# Designing a minibinder against a Streptomyces TPR protein

The target is a MalT-like TPR region domain-containing protein from Streptomyces, possibly a single domain of it. The binder is a helical miniprotein of 63 residues.

Target sequence: MVLRGISELLRAGRAEEAEAQARTFQGAAGRASGRGDLTNVTAAMLAGRAVLAQGRPAQALCELDGLLAELAEPPSMRHYATSLAVRVNRALALCHLERPSEAETECRDVLNALARITQPSVKVELAALLCLVHALNDQGRHEAAETIARGTLSRAEGEAAMALSCGLVRSLNGQGRHEEALAEARKPAPEHGRGGAGAVGLGAATALHGLGRRTEAEAEARQVLADCEQFLPPGHRRTQQTRELLARITSDKLNTE

Starting binder: MDPDDFVEQLSPEVKKELRKTHAEGKAPPEFIKKYPKTYKIFMELLEKMTDHDKELFMKALSQ

A model of the two together, with the target as the first chain:
Amino acid sequence: MVLRGISELLRAGRAEEAEAQARTFQGAAGRASGRGDLTNVTAAMLAGRAVLAQGRPAQALCELDGLLAELAEPPSMRHYATSLAVRVNRALALCHLERPSEAETECRDVLNALARITQPSVKVELAALLCLVHALNDQGRHEAAETIARGTLSRAEGEAAMALSCGLVRSLNGQGRHEEALAEARKPAPEHGRGGAGAVGLGAATALHGLGRRTEAEAEARQVLADCEQFLPPGHRRTQQTRELLARITSDKLNTE
Amino acid sequence: MDPDDFVEQLSPEVKKELRKTHAEGKAPPEFIKKYPKTYKIFMELLEKMTDHDKELFMKALSQ
């Protein structure tokens, strides 16, 4: 199915290809079945996710807001359920725009809405909780992020479990609980795609640096950078974050000479 | 049965009668006789739904 293929491209970090396929599908399906058809709505949402993954969050937010306006009076229960997934993607765009308080509000609103439907999507619920953890960490509310991440991890598998574990590590590091963060980062990793490369290792390196274990932190950060460069597209945010961490570790070394 | 699939099969006349049935709390006996399976499925779907989903379902029946 074309929509599943677009989702797989996104998971593989091939966001430009995913956007192109989503746009092509929208054009063909819009002419055949109209813009309000559920498959067109899904393709538009995936295009917005692809735009976000390419580092264009303002455009993603604009497109997702337009899609939500089209869904304001959903014609079916499935359209309503899909609108909740669209809102989670909107919240992710808000995080990338450094608007984490608004992202938190959106995620909490989605979770409340899911609690009111008969058969809520577990996938959408986990995505909302993950985004909420991210938004809380961005606000420095690390204790709240920790609570949600710990409460959610037992229900998650694969990429979702990896992302929640990274959120937990970030929350522990943010609280100065670097030994606990390191222990969490070193647990056996869930299976994940190429997009997960270096995520846990970055958390471990951050923890080691916070513990003053500079030689170990540098070694870990260099390994993370190698993994990011091998498996992630050029300019990926994690690669940049790892370079920044490595620069801080190296700078501290010079200053303590 | 998926509620949206159920709605898609219905004529405008049947949708109107089901909306009335929900609003009034009962269906005319002649409707039940003419559409017994439809009535049964409708009531079974409603029994499983939250109040919020019933509102969405009625909106879908209005399309």

The site spans the target's loop from E73 to S76, the helical residues M77, R78 and Y80, and a second stretch from R116 to T118. All structures and binding effects here are model predictions, and experiments might disagree.

## Helix 1 and the target's S76 to R78

Problem: The binder's D4 lies against the target's S76, M77 and R78 and hydrogen bonds to the backbone of the latter two. Would D4Y strengthen the binder's grip?

Solution: No, the predicted grip is far weaker, and the complex cannot be modelled reliably. A bulky tyrosine probably cannot take the place of a compact carboxylate against the target's backbone.

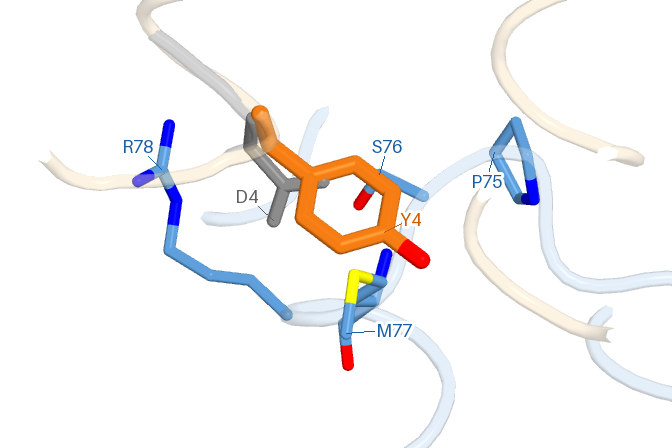
D4Y overlaid on the earlier pose, with the old side chain gray, the new one orange and the target's P75, S76, M77 and R78 blue. These views use one predicted model apiece and draw its polar contacts as dashes; only those that persist from model to model count as bonds in the text.

Problem: How does binding shift, if at all, when D4I replaces that same hydrogen-bonding aspartate?

Solution: Predicted binding shifts far downward, again with no dependable placement. Isoleucine has no side-chain oxygen to accept hydrogen bonds, which may explain the loss.

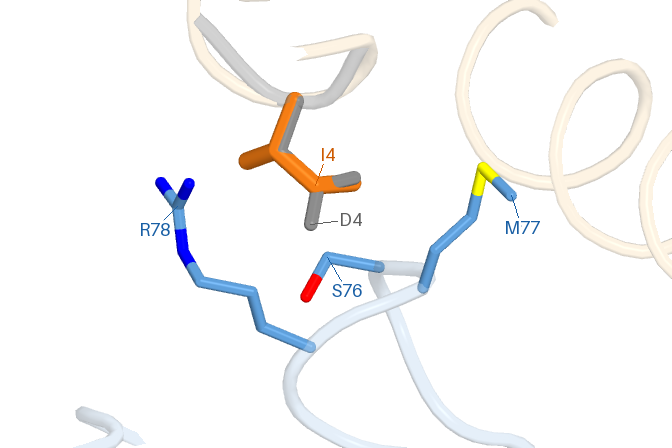
D4I overlaid on the earlier pose, beside the target's S76, M77 and R78.

## Helix 5 and the target's proline loop

Problem: The binder's K59 only grazes the target's E73. Is the effect of K59R on affinity positive, negative or null?

Solution: Positive in the prediction, and this becomes the best design so far. R59 rests against the target's P74. Arginine's flat tip may suit the proline ring while keeping a positive charge near E73.

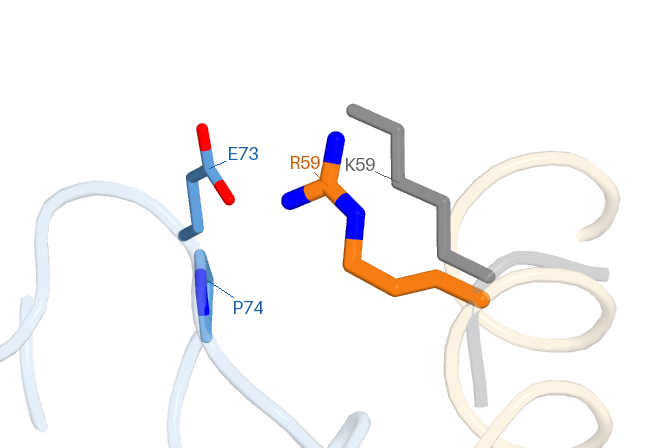
K59R beside the target's E73 and P74.

Problem: The binder's terminal Q63 leans on the target's P75. How would a design with Q63S fare against the best so far?

Solution: It is predicted to bind worse. S63 hardly reaches P75, and R59 loses its contact with P74. Serine seems too short to support this edge of the interface.

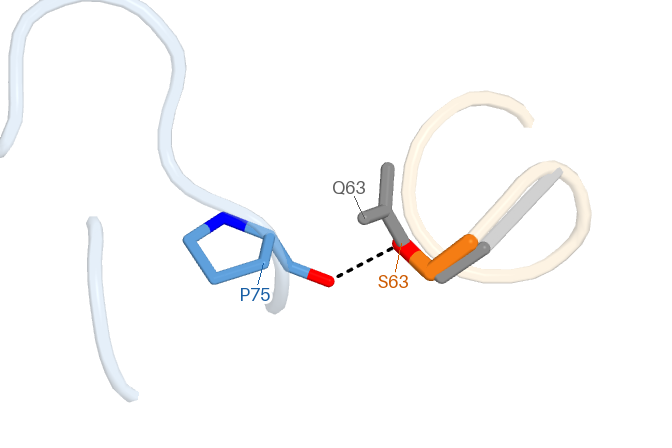
Q63S beside the target's P75.

Problem: The binder's A60 brushes the target's P75 and S76. Is binding preserved with A60G?

Solution: No, predicted binding is reduced. G60 skims only P75. The binder's F57 leaves the target's M77, although L56 now meets M77 and E8 pairs with the target's R78. Glycine removes nonpolar surface and may also loosen the helix.

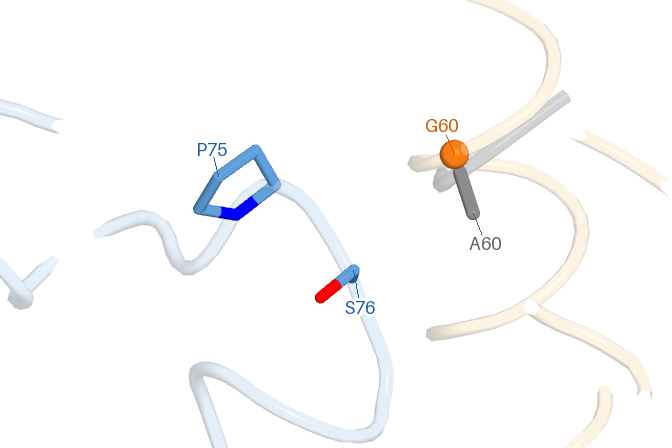
A60G beside the target's P75 and S76.

Problem: The binder's R59 rests on the target's P74. Would R59L tighten the grip?

Solution: No, the modelled grip is far weaker. L59 touches both E73 and P74, so contact alone does not explain the result. Losing the positive charge near the acidic E73 is a plausible cause.

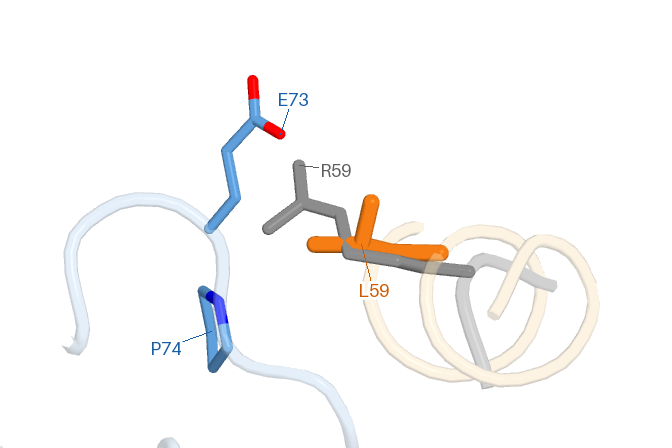
R59L beside the target's E73 and P74.

## Charged positions in helices 1 and 5

Problem: The binder's D4 nestles against the target's S76 and bonds to the backbone of M77 and R78. Which way, if any, does D4N move binding?

Solution: Far downward in the prediction, with no trustworthy arrangement of the complex. Asparagine has nearly the same shape as aspartate, so the negative charge or the second accepting oxygen appears essential.

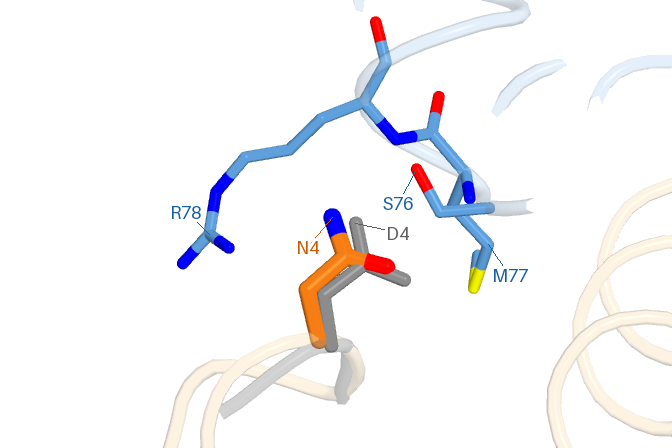
D4N overlaid on the earlier pose, beside the target's S76, M77 and R78.

Problem: R59E reverses the charge of the binder residue lying on the target's P74. Is the effect on affinity positive, negative or null?

Solution: The computed effect is strongly negative, and the binder's position becomes uncertain. Glutamate may repel the target's E73. That fits lysine and arginine both doing better here than leucine, though neither shows a salt bridge.

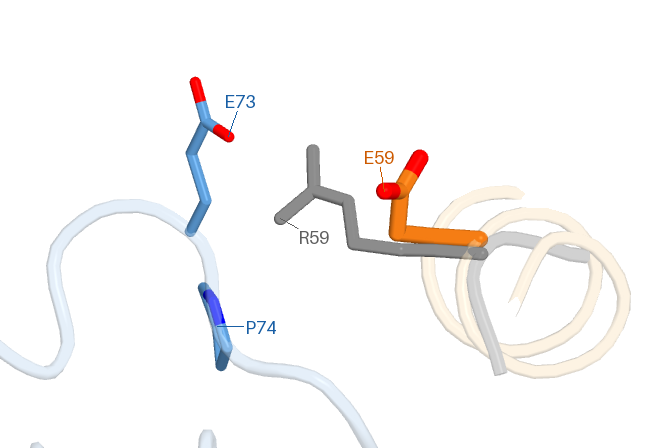
R59E beside the target's E73 and P74.

## The contact faces of helices 1 and 5

Problem: In the best design so far, E8 and L10 make no lasting target contact, while H52 sits against the target's Y80 and R116. How would a design with E8D, L10V and H52F compare?

Solution: It is expected to bind better, and all three mutations are carried forward. F52 keeps both contacts and adds the target's I117. D8 forms a salt bridge with the target's R35, which also gains a salt bridge and a backbone hydrogen bond from the binder's D4 and a contact from V7. V10 stays out of contact. Better nonpolar packing and the new charge pairs could both help, but no single mutation can be credited.

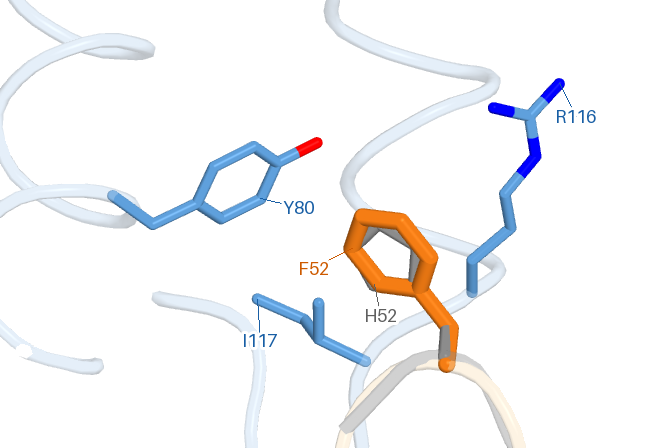
H52F beside the target's Y80, R116 and I117.

Problem: The binder's D4 now engages the target's R35 as well as S76, M77 and R78. Does binding survive D4S?

Solution: No, predicted binding drops sharply, and no reliable complex emerges. Serine can hydrogen bond, but it is short and uncharged, so it probably cannot serve both the target's backbone and R35.

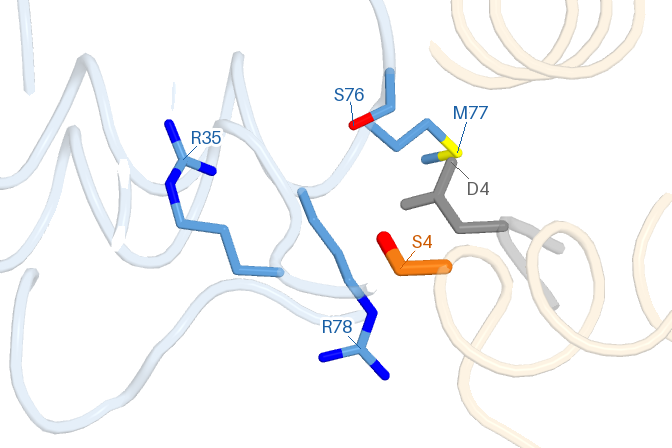
D4S with the target's R35, S76, M77 and R78.

Problem: The binder's V7 lies against the target's R35. Would V7Q give a firmer hold?

Solution: No, the predicted hold is much weaker. Q7 hydrogen bonds to the backbone of the target's P75, but the binder's D4 and D8 lose their bonds to R35. New contacts from D4 to R78, L56 to M77 and Q63 to P74 do not compensate. The compact valine may help seat R35 beside the two aspartates.

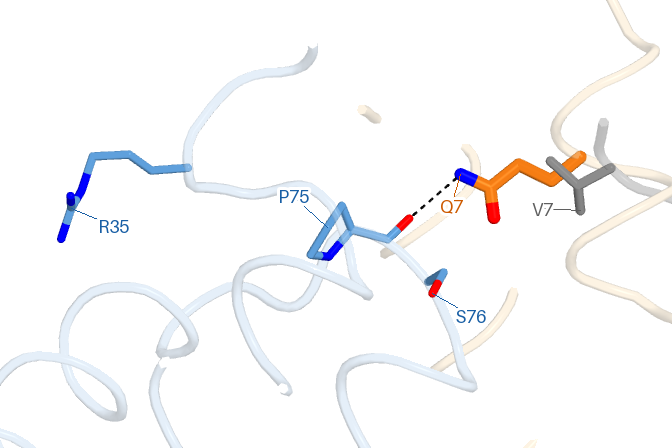
V7Q beside the target's R35, P75 and S76.

Problem: The binder's A60 makes only glancing contact with the target's R35, P75 and S76. How does binding respond, if at all, to A60V?

Solution: Predicted binding rises, making this the best design so far. V60 fits against P75 and S76. The binder's T50 settles on the target's R116 and L56 on M77, while Q63 trades its P75 contact for a hydrogen bond to the P74 backbone, and R59 leaves P74. The trend from glycine through alanine to valine suggests a small space worth filling.

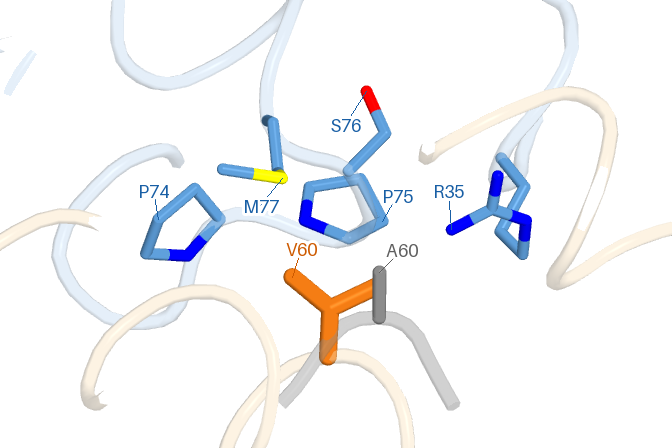
A60V beside the target's R35, P74, P75, S76 and M77.

Problem: The binder's F57 presses on the target's M77. Does F57H raise affinity, lower it or leave it unchanged?

Solution: It greatly lowers predicted affinity. H57 still touches M77, but the binder's D4 and V7 lose their hold on the target's R35. The more polar ring probably suits methionine less well and may unsettle helix 1.

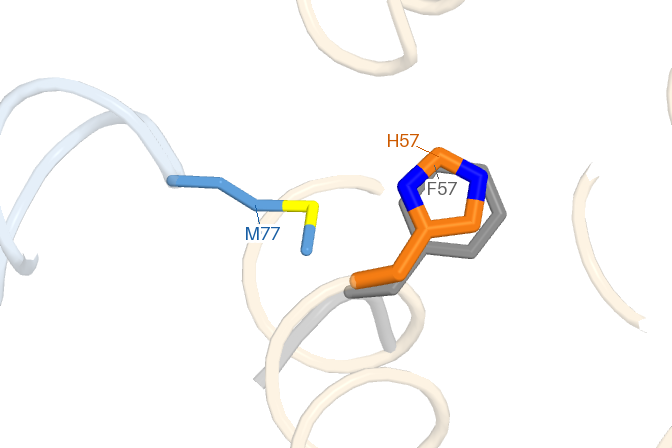
F57H beside the target's M77.

## The wider fold and its link to the interface

Problem: The binder's I32 and K33 in helix 3 and E47 in helix 4 have no consistent target contact. How would a design with I32V, K33E and E47S fare?

Solution: It is predicted to be on par with the best design so far, and the mutations are not kept. None of the new residues engages the target, which is probably why even the charge changes have little net effect.

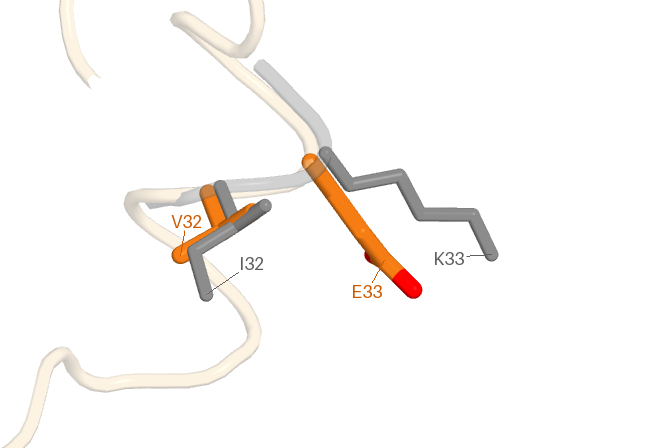
I32V and K33E, with no target residue near enough to show.

Problem: The binder's I32 lies away from the target. Is binding preserved with I32V alone?

Solution: Yes, predicted binding is essentially preserved, and I32 stays. V32 also makes no regular contact, and the fold appears to tolerate losing a methyl group here.

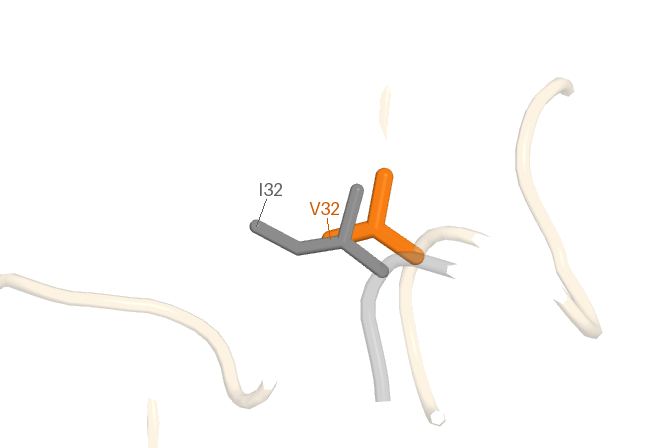
I32V, with no target residue in range.

Problem: The binder's D4 holds the target's R35 and S76 to R78, K48 grazes T118, and L56 lies on M77 and Y80. Would D4N, K48R and L56F together strengthen the grip?

Solution: No, the computed grip is far weaker, with no credible binding position, so the mutations are dropped. D4N was very damaging alone and could account for this, leaving the effects of K48R and L56F unknown.

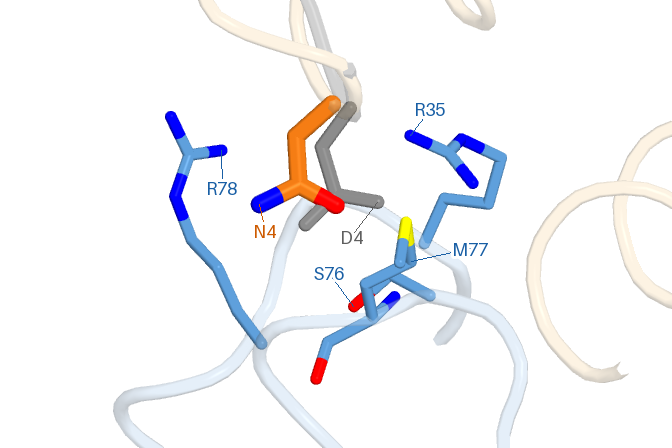
D4N overlaid on the earlier pose, beside the target's R35, S76, M77 and R78.

Problem: The binder's E17, in helix 2, has no persistent contact with the target. Does E17Q shift binding?

Solution: Predicted binding stays about level, and the mutation is not adopted. Q17 also remains off the interface, where this charge seems to matter little.

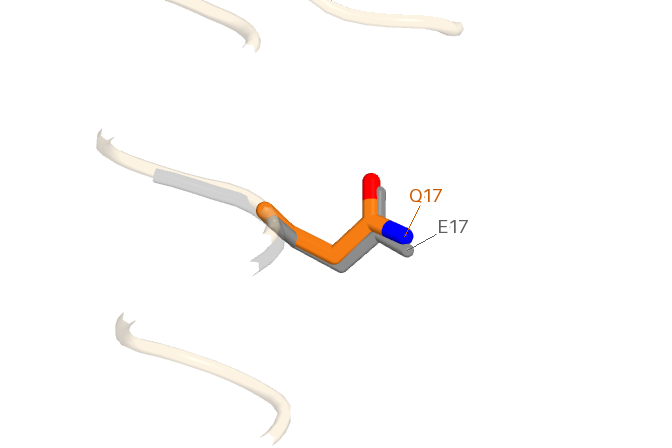
E17Q, with no target residue close by.

## What this target wants from a binder

The best design overall carries E8D, L10V, H52F, K59R and A60V. It is predicted to bind far better than the starting design, with a confidently modelled interface.

Final binder: MDPDDFVDQVSPEVKKELRKTHAEGKAPPEFIKKYPKTYKIFMELLEKMTDFDKELFMRVLSQ

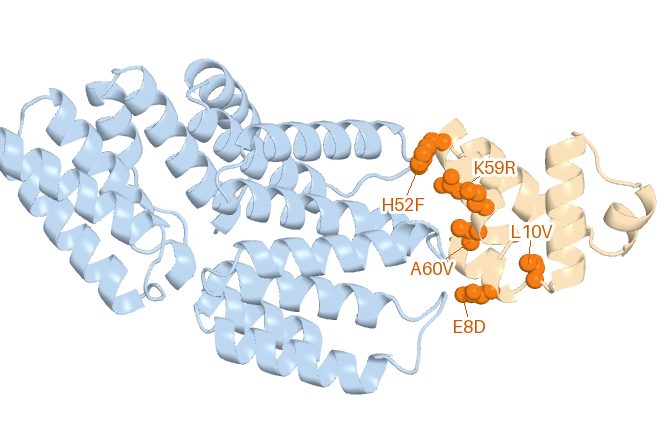
The final complex, with the target pale blue, the binder pale orange and the side chains changed from the start as orange spheres.

The predictions favor an acidic helix 1 facing the target's two arginines. The binder's D2 and D5 pair with R78, while D4 and D8 pair with R35, supported by a compact, nonpolar V7. Aspartate at position 4 also bonds to the backbone of M77 and R78, and every replacement tried is far worse in the models.

They also favor nonpolar side chains around the target's M77, supplied by the binder's P3, M49, L56 and F57. Valine at position 60 fills the space by P75 and S76, and F52 covers Y80, R116 and I117, though F52 was tested only alongside other mutations. The binder's T50 and D53 add hydrogen bonds around R116 and T118, but were never varied. Near E73 and P74, the models prefer arginine at position 59 and the reach of glutamine at 63.

The predictions argue against replacing D4, putting polar residues at 7 or 57, removing the positive charge at 59, or shortening the side chains at 60 and 63. The mutations tried at 17, 32, 33 and 47, away from the interface, leave predicted binding about the same.